# Swapping nanobody side chains against a DUF4180 protein

The nanobody covered a mostly helical surface of its target, a DUF4180 domain-containing protein from Bdellovibrionales. Leucines, a phenylalanine and a glycine lay there among charged and polar side chains.

Target sequence: MATNIHEYNGKKIAEITGSGIIVGAVNDAMQIMMDQSYAGVRRVIFHKSNVVDDFFDLKTRLLGDLLQKAANYKIKIAFIGDFSTIDSKSLKAFITESNQGKQTFFTETVSAALTALTKP

Starting nanobody: QVQLQESGGGLVQAGGSLRLSCAASGRTSNIYRIGWFRQAPGKEREFVATINWSDGSTYYTDSVKGRFTISRDNAKNTVYLQMNSLKPDDTAVYYCAALLIPVRSPGNKDLYEYWGQGTQVTVSS

Co-folded model of the target and the binder:
């Protein structure tokens, strides 16, 4: 696991990179986000390929639990990956709504995630 | 999985009252909100009211505010819709639905994962 710090529009953003699953449970993501918050970084990017697929099944509650905790700590998240193949109508609707908000974003590229995470 | 069963529909005079029930079973700990939606003939399914499973916070569509009350009974895993001052325009099949993730727009039907089979409400003039 590696952490890449971006500075974009005057904000610091932590991009988490590596091979395989880095986030297998809510606490894995929370630990990373708390470590970054300690360093003054409250915007975190995860790659979909580093997150266990169960997070992107709403029936597991994993994504919902993570996003509630992140909101409680005022931490913004972006997930980078290919979300075009999602079959779930409810997850597709959530991604659309979430991308119009200010807390959680689903994008295909790092550049799009940086833009989304730093919008006023 | 979550299963939802509506009950309490029927025929009622305009100005009358009716109480719908939505019984939830299965993995109900996964539920974030229960919502009520309705569908009149030839119309799209529309939002009526929603209640947060844990904290009880509610949200209503404008046309039912002051007339309808959504509530829940934690011990029975049941959500109720009390419908007062019913109008012919309230005639529809009423569905309950379960939302599994915190959202900004809890009235958006596309966000709801599980749906009941519906119960008919008919309001005669």
């Amino acid at each position: 696991m590696a952490t890449n710090i971006h500075e974009y529009n005057g904000k610091k953003i932590a991009e988490i990179t590596g091979s395989g699953i880095i986030v297998g449970a809510v606490n894995d993501a929370m630990q990373i986000m708390m470590d970054q918050s300690y360093a003054g970084v409250r915007r975190v990017i995860f790659h979909k390929s580093n997150v266990v697929d169960d997070f992107f099944d709403l029936k597991t509650r994993l994504l919902g639990d993570l996003l509630q905790k992140a909101a409680n700590y005022k931490i913004k998240i972006a997930f980078i990956g290919d979300f075009s193949t999602i079959d779930s109508k409810s997850l597709k609707a959530f991604i659309t709504e979430s991308n119009q908000g200010k807390q959680t974003f689903f994008t295909e590229t790092v550049s799009a995630a940086l833009t989304a995470l730093t919008k006023p | 999985q979550v299963q939802l069963q509506e009950s309490g529909g029927g025929l009622v005079q305009a100005g009358g009252s009716l109480r719908l029930s939505c019984a939830a079973s299965g993995r109900t700990s996964n539920i974030y909100r229960i919502g009520w939606f309705r569908q009149a003939p030839g119309k799209e399914r529309e939002f009526v009211a929603t209640i947060n499973w844990s904290d009880g916070s509610t949200y209503y569509t404008d046309s039912v505010k002051g007339r309808f009350t959504i509530s829940r009974d934690n011990a029975k895993n049941t959500v109720y819709l009390q419908m007062n001052s019913l109008k012919p325009d309230d005639t529809a099949v009423y569905y309950c639905a379960a939302l599994l993730i915190p959202v900004r727009s809890p009235g958006n039907k596309d966000l709801y994962e599980y749906w009941g089979q519906g119960t008919q409400v008919t309001v005669s003039s």

Numbering runs sequentially along each chain and follows no antibody scheme. The binder reached the target through its CDR1 and CDR3 loops, and each round made one or more swaps in the best design so far, called the parent. The structures and the effects of the swaps were all inferred from computer predictions, not measured.

## Round 1: Y32S, V103A and S105T

In CDR1, Y32 grazed target Q68. In CDR3, V103 rested on target F94, and S105 hydrogen-bonded to target E97 through backbone and side chain. Given these three swaps, predicted binding dropped sharply.

T105 kept the bonds to E97, while S32 only brushed target R61 and A103 left F94 for a faint touch on E97. Lost hydrophobic packing was a plausible cause, though no single swap could be blamed.

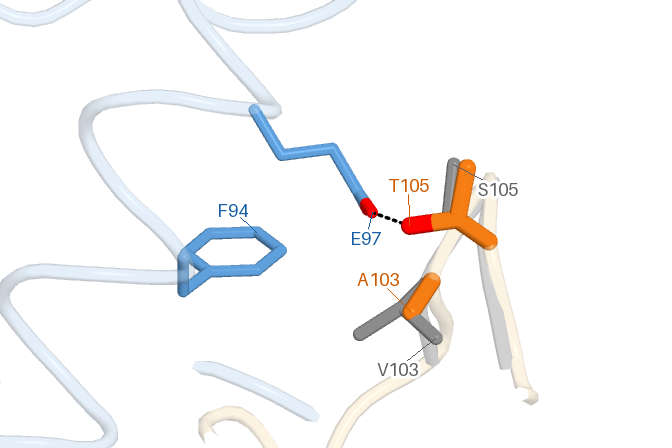
S105T and V103A near target F94 and E97, with old side chains gray, new ones orange and target residues blue. These views use one predicted model apiece and draw its polar contacts as dashes; a bond that most other predictions lack is treated as absent in the text.

## Round 2: L100Q

L100, in CDR3, lay against target L58 and K59. Modelled binding strength for the L100Q variant seemed far lower than for the parent.

Glutamine only skimmed target L58, K59 and G64, and the binder's I101 also lost its packing on L58. A polar amide probably made a poor partner for a leucine and the hydrocarbon stem of a lysine.

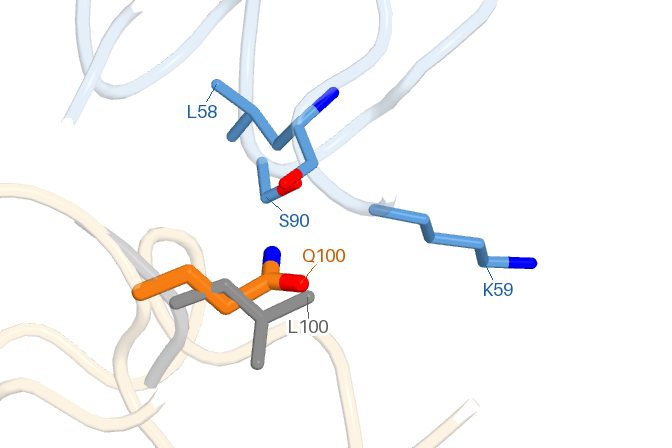
L100Q beside target L58, K59 and S90.

## Round 3: R104H

R104, in CDR3, leaned on target G101 and made a backbone hydrogen bond to target E97. When the binder took on R104H, its engagement with the target was predicted to be preserved.

Histidine gave up the G101 contact but kept the backbone bond, which needs no particular side chain. This suggested that arginine's long, charged arm contributed little. The parent retained R104.

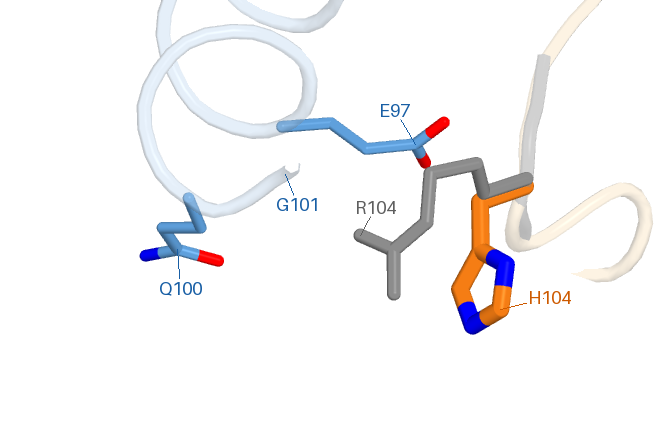
R104H with target E97, Q100 and G101.

## Round 4: E113W

E113, late in CDR3, lay along target K59, formed a salt bridge with it and hydrogen-bonded to target S90. Carrying E113W, the binder was expected to bind far worse than the parent.

The variant could not be placed reliably, so its contacts were unknown. Tryptophan has no negative charge to offer lysine, and its bulk may have added to the difficulty.

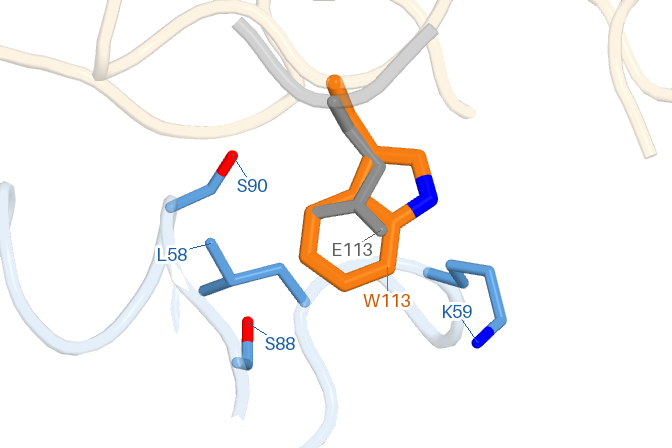
E113W among target L58, K59, S88 and S90.

## Round 5: V103P

This swap put proline in place of the CDR3 valine that sat against target F94. With V103P on the binder, computed binding was down relative to the parent.

P103 merely grazed target E97, and a new hydrogen bond from binder Y32 to target Q68 did not compensate. As with alanine earlier, the F94 packing disappeared, suggesting that valine's branched side chain suited the aromatic ring.

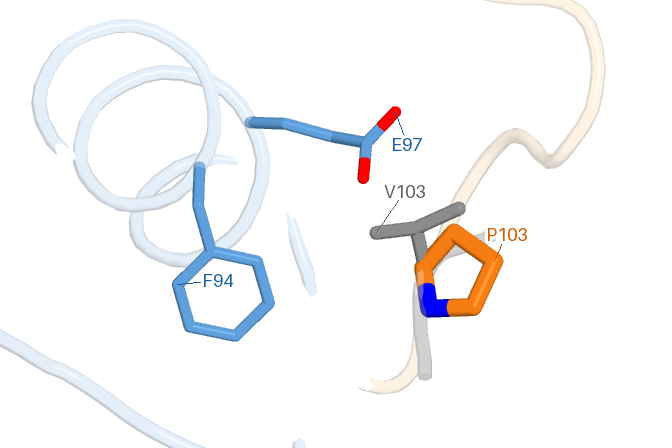
V103P next to target F94 and E97.

## Round 6: I101F

I101, in CDR3, nestled among target L58, L63, G64 and F94. In predicted binding, the I101F variant was severely impaired.

No dependable arrangement of the complex emerged. Both side chains are hydrophobic, so shape was the likely problem: a broad, rigid ring may not fit a space that accepts isoleucine.

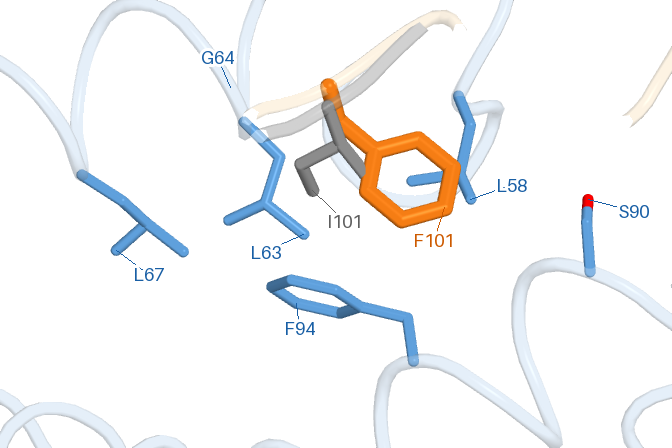
I101F amid target L58, L63, G64, L67, S90 and F94.

## Round 7: E113G

Glycine replaced the CDR3 glutamate that paired with target K59 and S90. Given E113G, modelled binding fell steeply.

G113 made no lasting contact with the target. Since both a large and a tiny replacement had fared badly, the simplest reading was that the salt bridge and hydrogen bond themselves mattered.

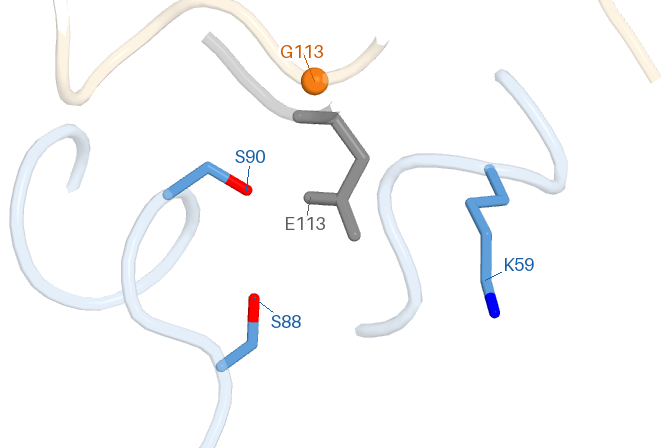
E113G near target K59, S88 and S90.

## Round 8: D110G

D110, in CDR3, only brushed target K89, S90 and A93. Computed binding strength for the D110G variant appeared much lower than for the parent.

Glycine kept the same light touches, and binder E113 gained packing on S90, so the contacts did not explain the loss. Aspartate may have steadied the loop or offered a favorable charge near K89.

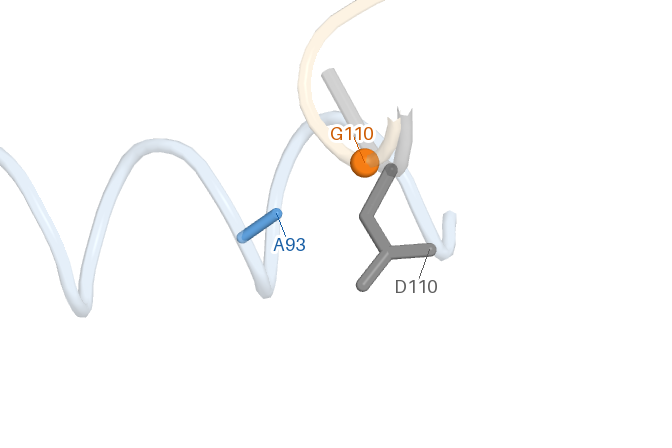
D110G beside target A93.

## Round 9: P102N, V103K and D110L

Within CDR3, P102 sat on target G64, V103 met target F94, and D110 skimmed target K89, S90 and A93. Once the binder took on all three swaps, its predicted engagement was badly impaired.

The modelled placement was too uncertain to read. The swaps removed a rigid proline, put a charge at a hydrophobic contact and took away the aspartate again, and any of these could have contributed.

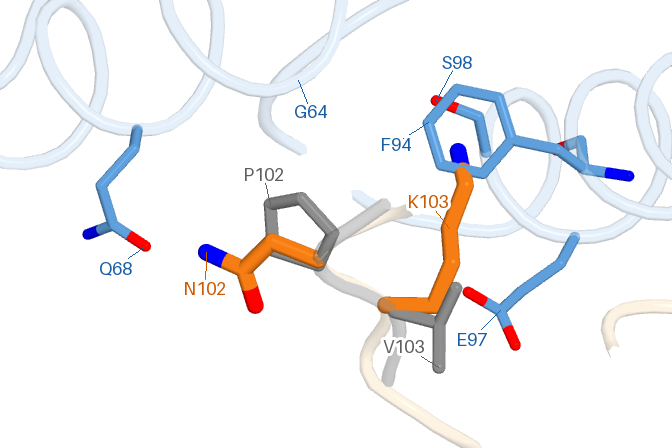
V103K and P102N, laid onto the parent's pose, with target G64, Q68, F94, E97 and S98.

## Round 10: I31F

I31, in CDR1, had no consistent contact with the target. Carrying I31F, the binder was predicted to bind better than the parent, and this variant became the new parent.

F31 lightly touched target R61. Aromatic rings can interact favorably with arginine, but so faint a contact was a thin explanation, and the ring may instead have helped shape CDR1.

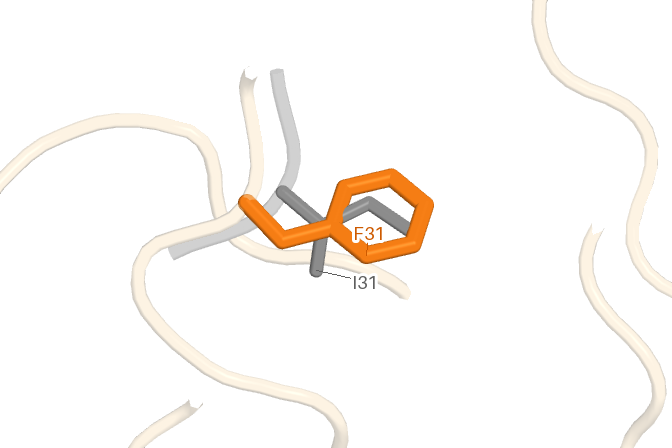
I31F, with no target residue close enough to be drawn.

## Round 11: S29T

S29, in CDR1, hydrogen-bonded through its backbone to target R61. With S29T on the binder, computed binding was about flat against the parent.

T29 had no stable target contact, and binder N30 lost its bond to the backbone of target K59. Meanwhile, binder I101 and P102 gained packing on target L67. These changes may have cancelled out, and serine stayed.

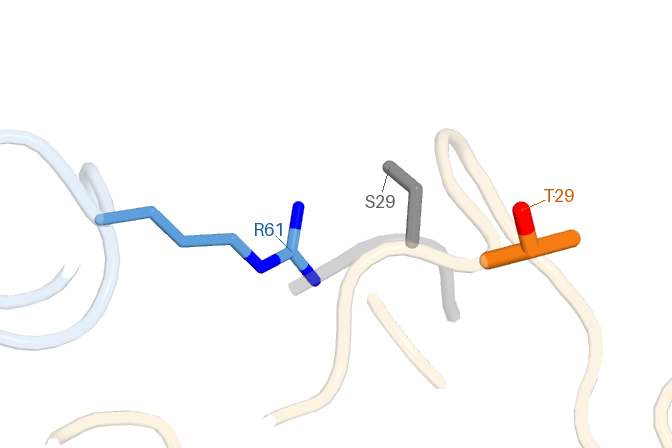
S29T near target R61.

## Round 12: K109P

K109, in CDR3, made no sustained contact with the target. In modelled binding, the K109P variant was improved, and the swap was carried forward.

Proline made no steady contact either, but binder R27 gained a hydrogen bond to the backbone of target K59. The benefit was presumably indirect. Proline restricts backbone motion and may have favored a loop shape suited to this surface.

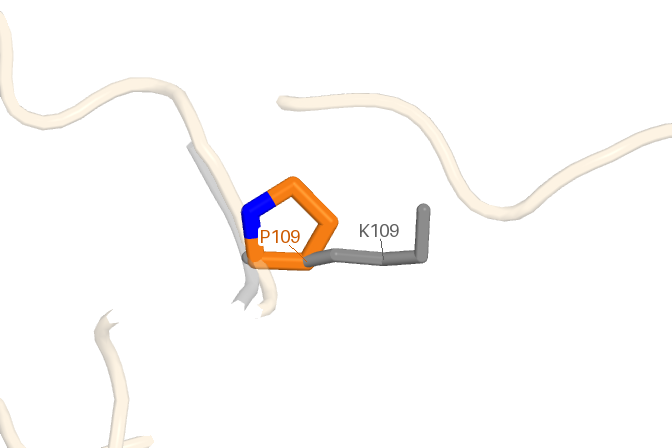
K109P, with no target residue near enough to appear.

## Round 13: N30L, Y32F and N52S

In the current parent's CDR1, N30 bonded to the backbone of target K59 and leaned on target R61. Y32 lay against target R61 and G64 and hydrogen-bonded to target D65. N52, in CDR2, had no regular target partner. Given these swaps, predicted binding rose, and all three entered the parent.

L30 packed against K59 and R61 and made a backbone hydrogen bond to R61. F32 kept the ring's packing without the D65 bonds, and S52 remained uninvolved. Elsewhere, binder N108 gained packing and a hydrogen bond with target E97, while binder L100 loosened from K59. Leucine plausibly suited the hydrocarbon stems of the two basic residues, but no swap was tested alone.

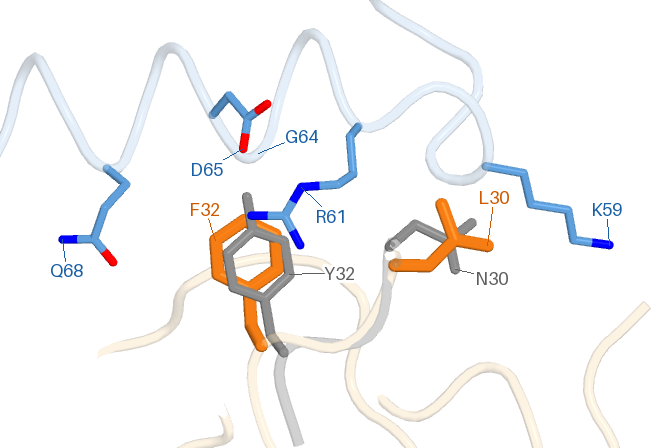
Y32F and N30L with target K59, R61, G64, D65 and Q68.

## Round 14: L30M

L30, in CDR1, rested on target K59 and R61, with a backbone bond to the latter. Predicted binding strength for the L30M variant seemed roughly level with the parent.

Methionine covered the same residues without that bond, and binder L100 regained its packing on K59. Either nonpolar chain apparently served here, and the parent kept leucine.

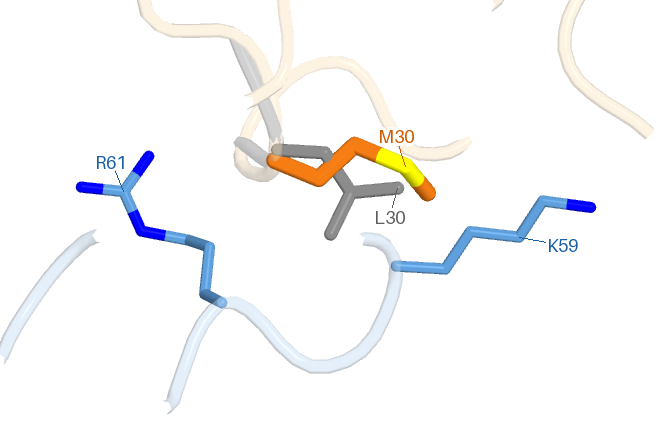
L30M beside target K59 and R61.

## Round 15: L100M, I101D and P102G

In CDR3, L100 now grazed target L58 and K59, I101 pressed against target L58, L63 and F94, and P102 lay on target G64 and Q68. When the binder took on these swaps, its engagement was expected to be greatly weakened.

No trustworthy pose was obtained. Burying aspartate among hydrophobic residues would probably be costly, and glycine could have slackened the loop, but the effects could not be separated.

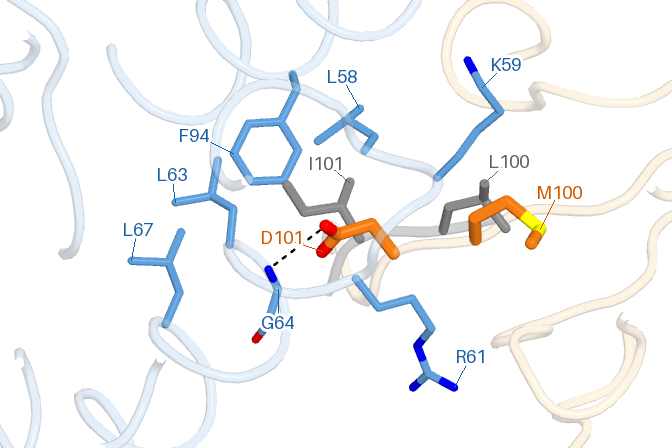
I101D and L100M among target L58, K59, R61, L63, G64, L67 and F94.

## Round 16: I101G

This swap removed the CDR3 side chain lodged between target L58, L63 and F94. Carrying I101G, the binder was modelled as binding far worse than the parent.

G101 barely reached F94. Binder P102 gained packing on F94, and binder V103 and S105 picked up contacts with target E97 as binder N108 lost them. That rearrangement apparently could not make up for the missing isoleucine.

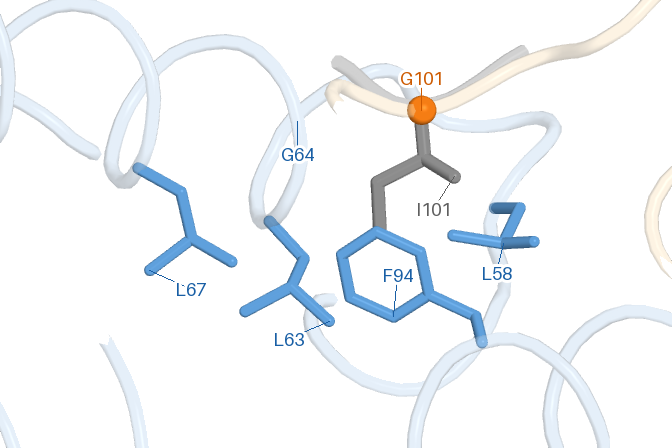
I101G with target L58, L63, G64, L67 and F94.

## The design carrying N30L, I31F, Y32F, N52S and K109P

The best design was the parent formed in round 13. It was predicted to bind far better than the starting nanobody, and its interface was modelled with confidence.

Final nanobody: QVQLQESGGGLVQAGGSLRLSCAASGRTSLFFRIGWFRQAPGKEREFVATISWSDGSTYYTDSVKGRFTISRDNAKNTVYLQMNSLKPDDTAVYYCAALLIPVRSPGNPDLYEYWGQGTQVTVSS

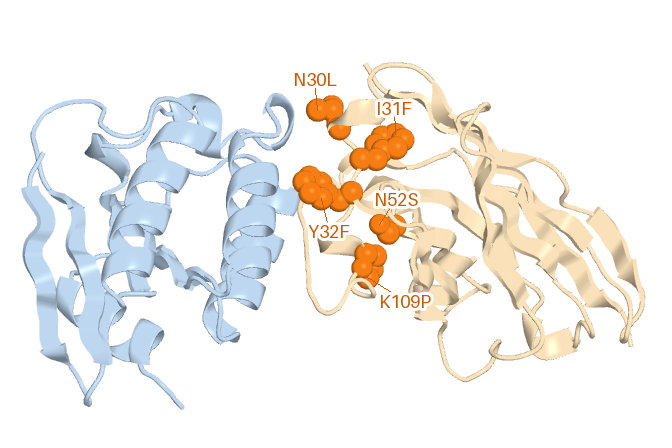
The whole final complex, with the target pale blue, the binder pale orange and side chains that differ from the start as orange spheres.

## What this target wants from a binder

The predictions favored a hydrophobic stretch of CDR3 against target L58, L63 and F94. At binder position 101, isoleucine did far better than either a ring or no side chain. Leucine at 100 and valine at 103 also outperformed their replacements. Binder P102 covered target G64 and Q68, though it was only changed alongside other residues. Glutamate was strongly favored at binder position 113, where it paired with target K59 and S90.

In CDR1, the favored combination set nonpolar side chains around target K59 and R61: leucine or methionine at 30 and phenylalanine at 31 and 32. Of these, only F31 showed a gain in isolation. Binder positions 29 and 104 tolerated threonine and histidine respectively, while the preference for P109 and D110 showed that residues with little target contact could still matter.

The predictions argued against polar side chains in the hydrophobic stretch, large changes of size or shape at I101, and loss of the binder's acidic D110 or E113.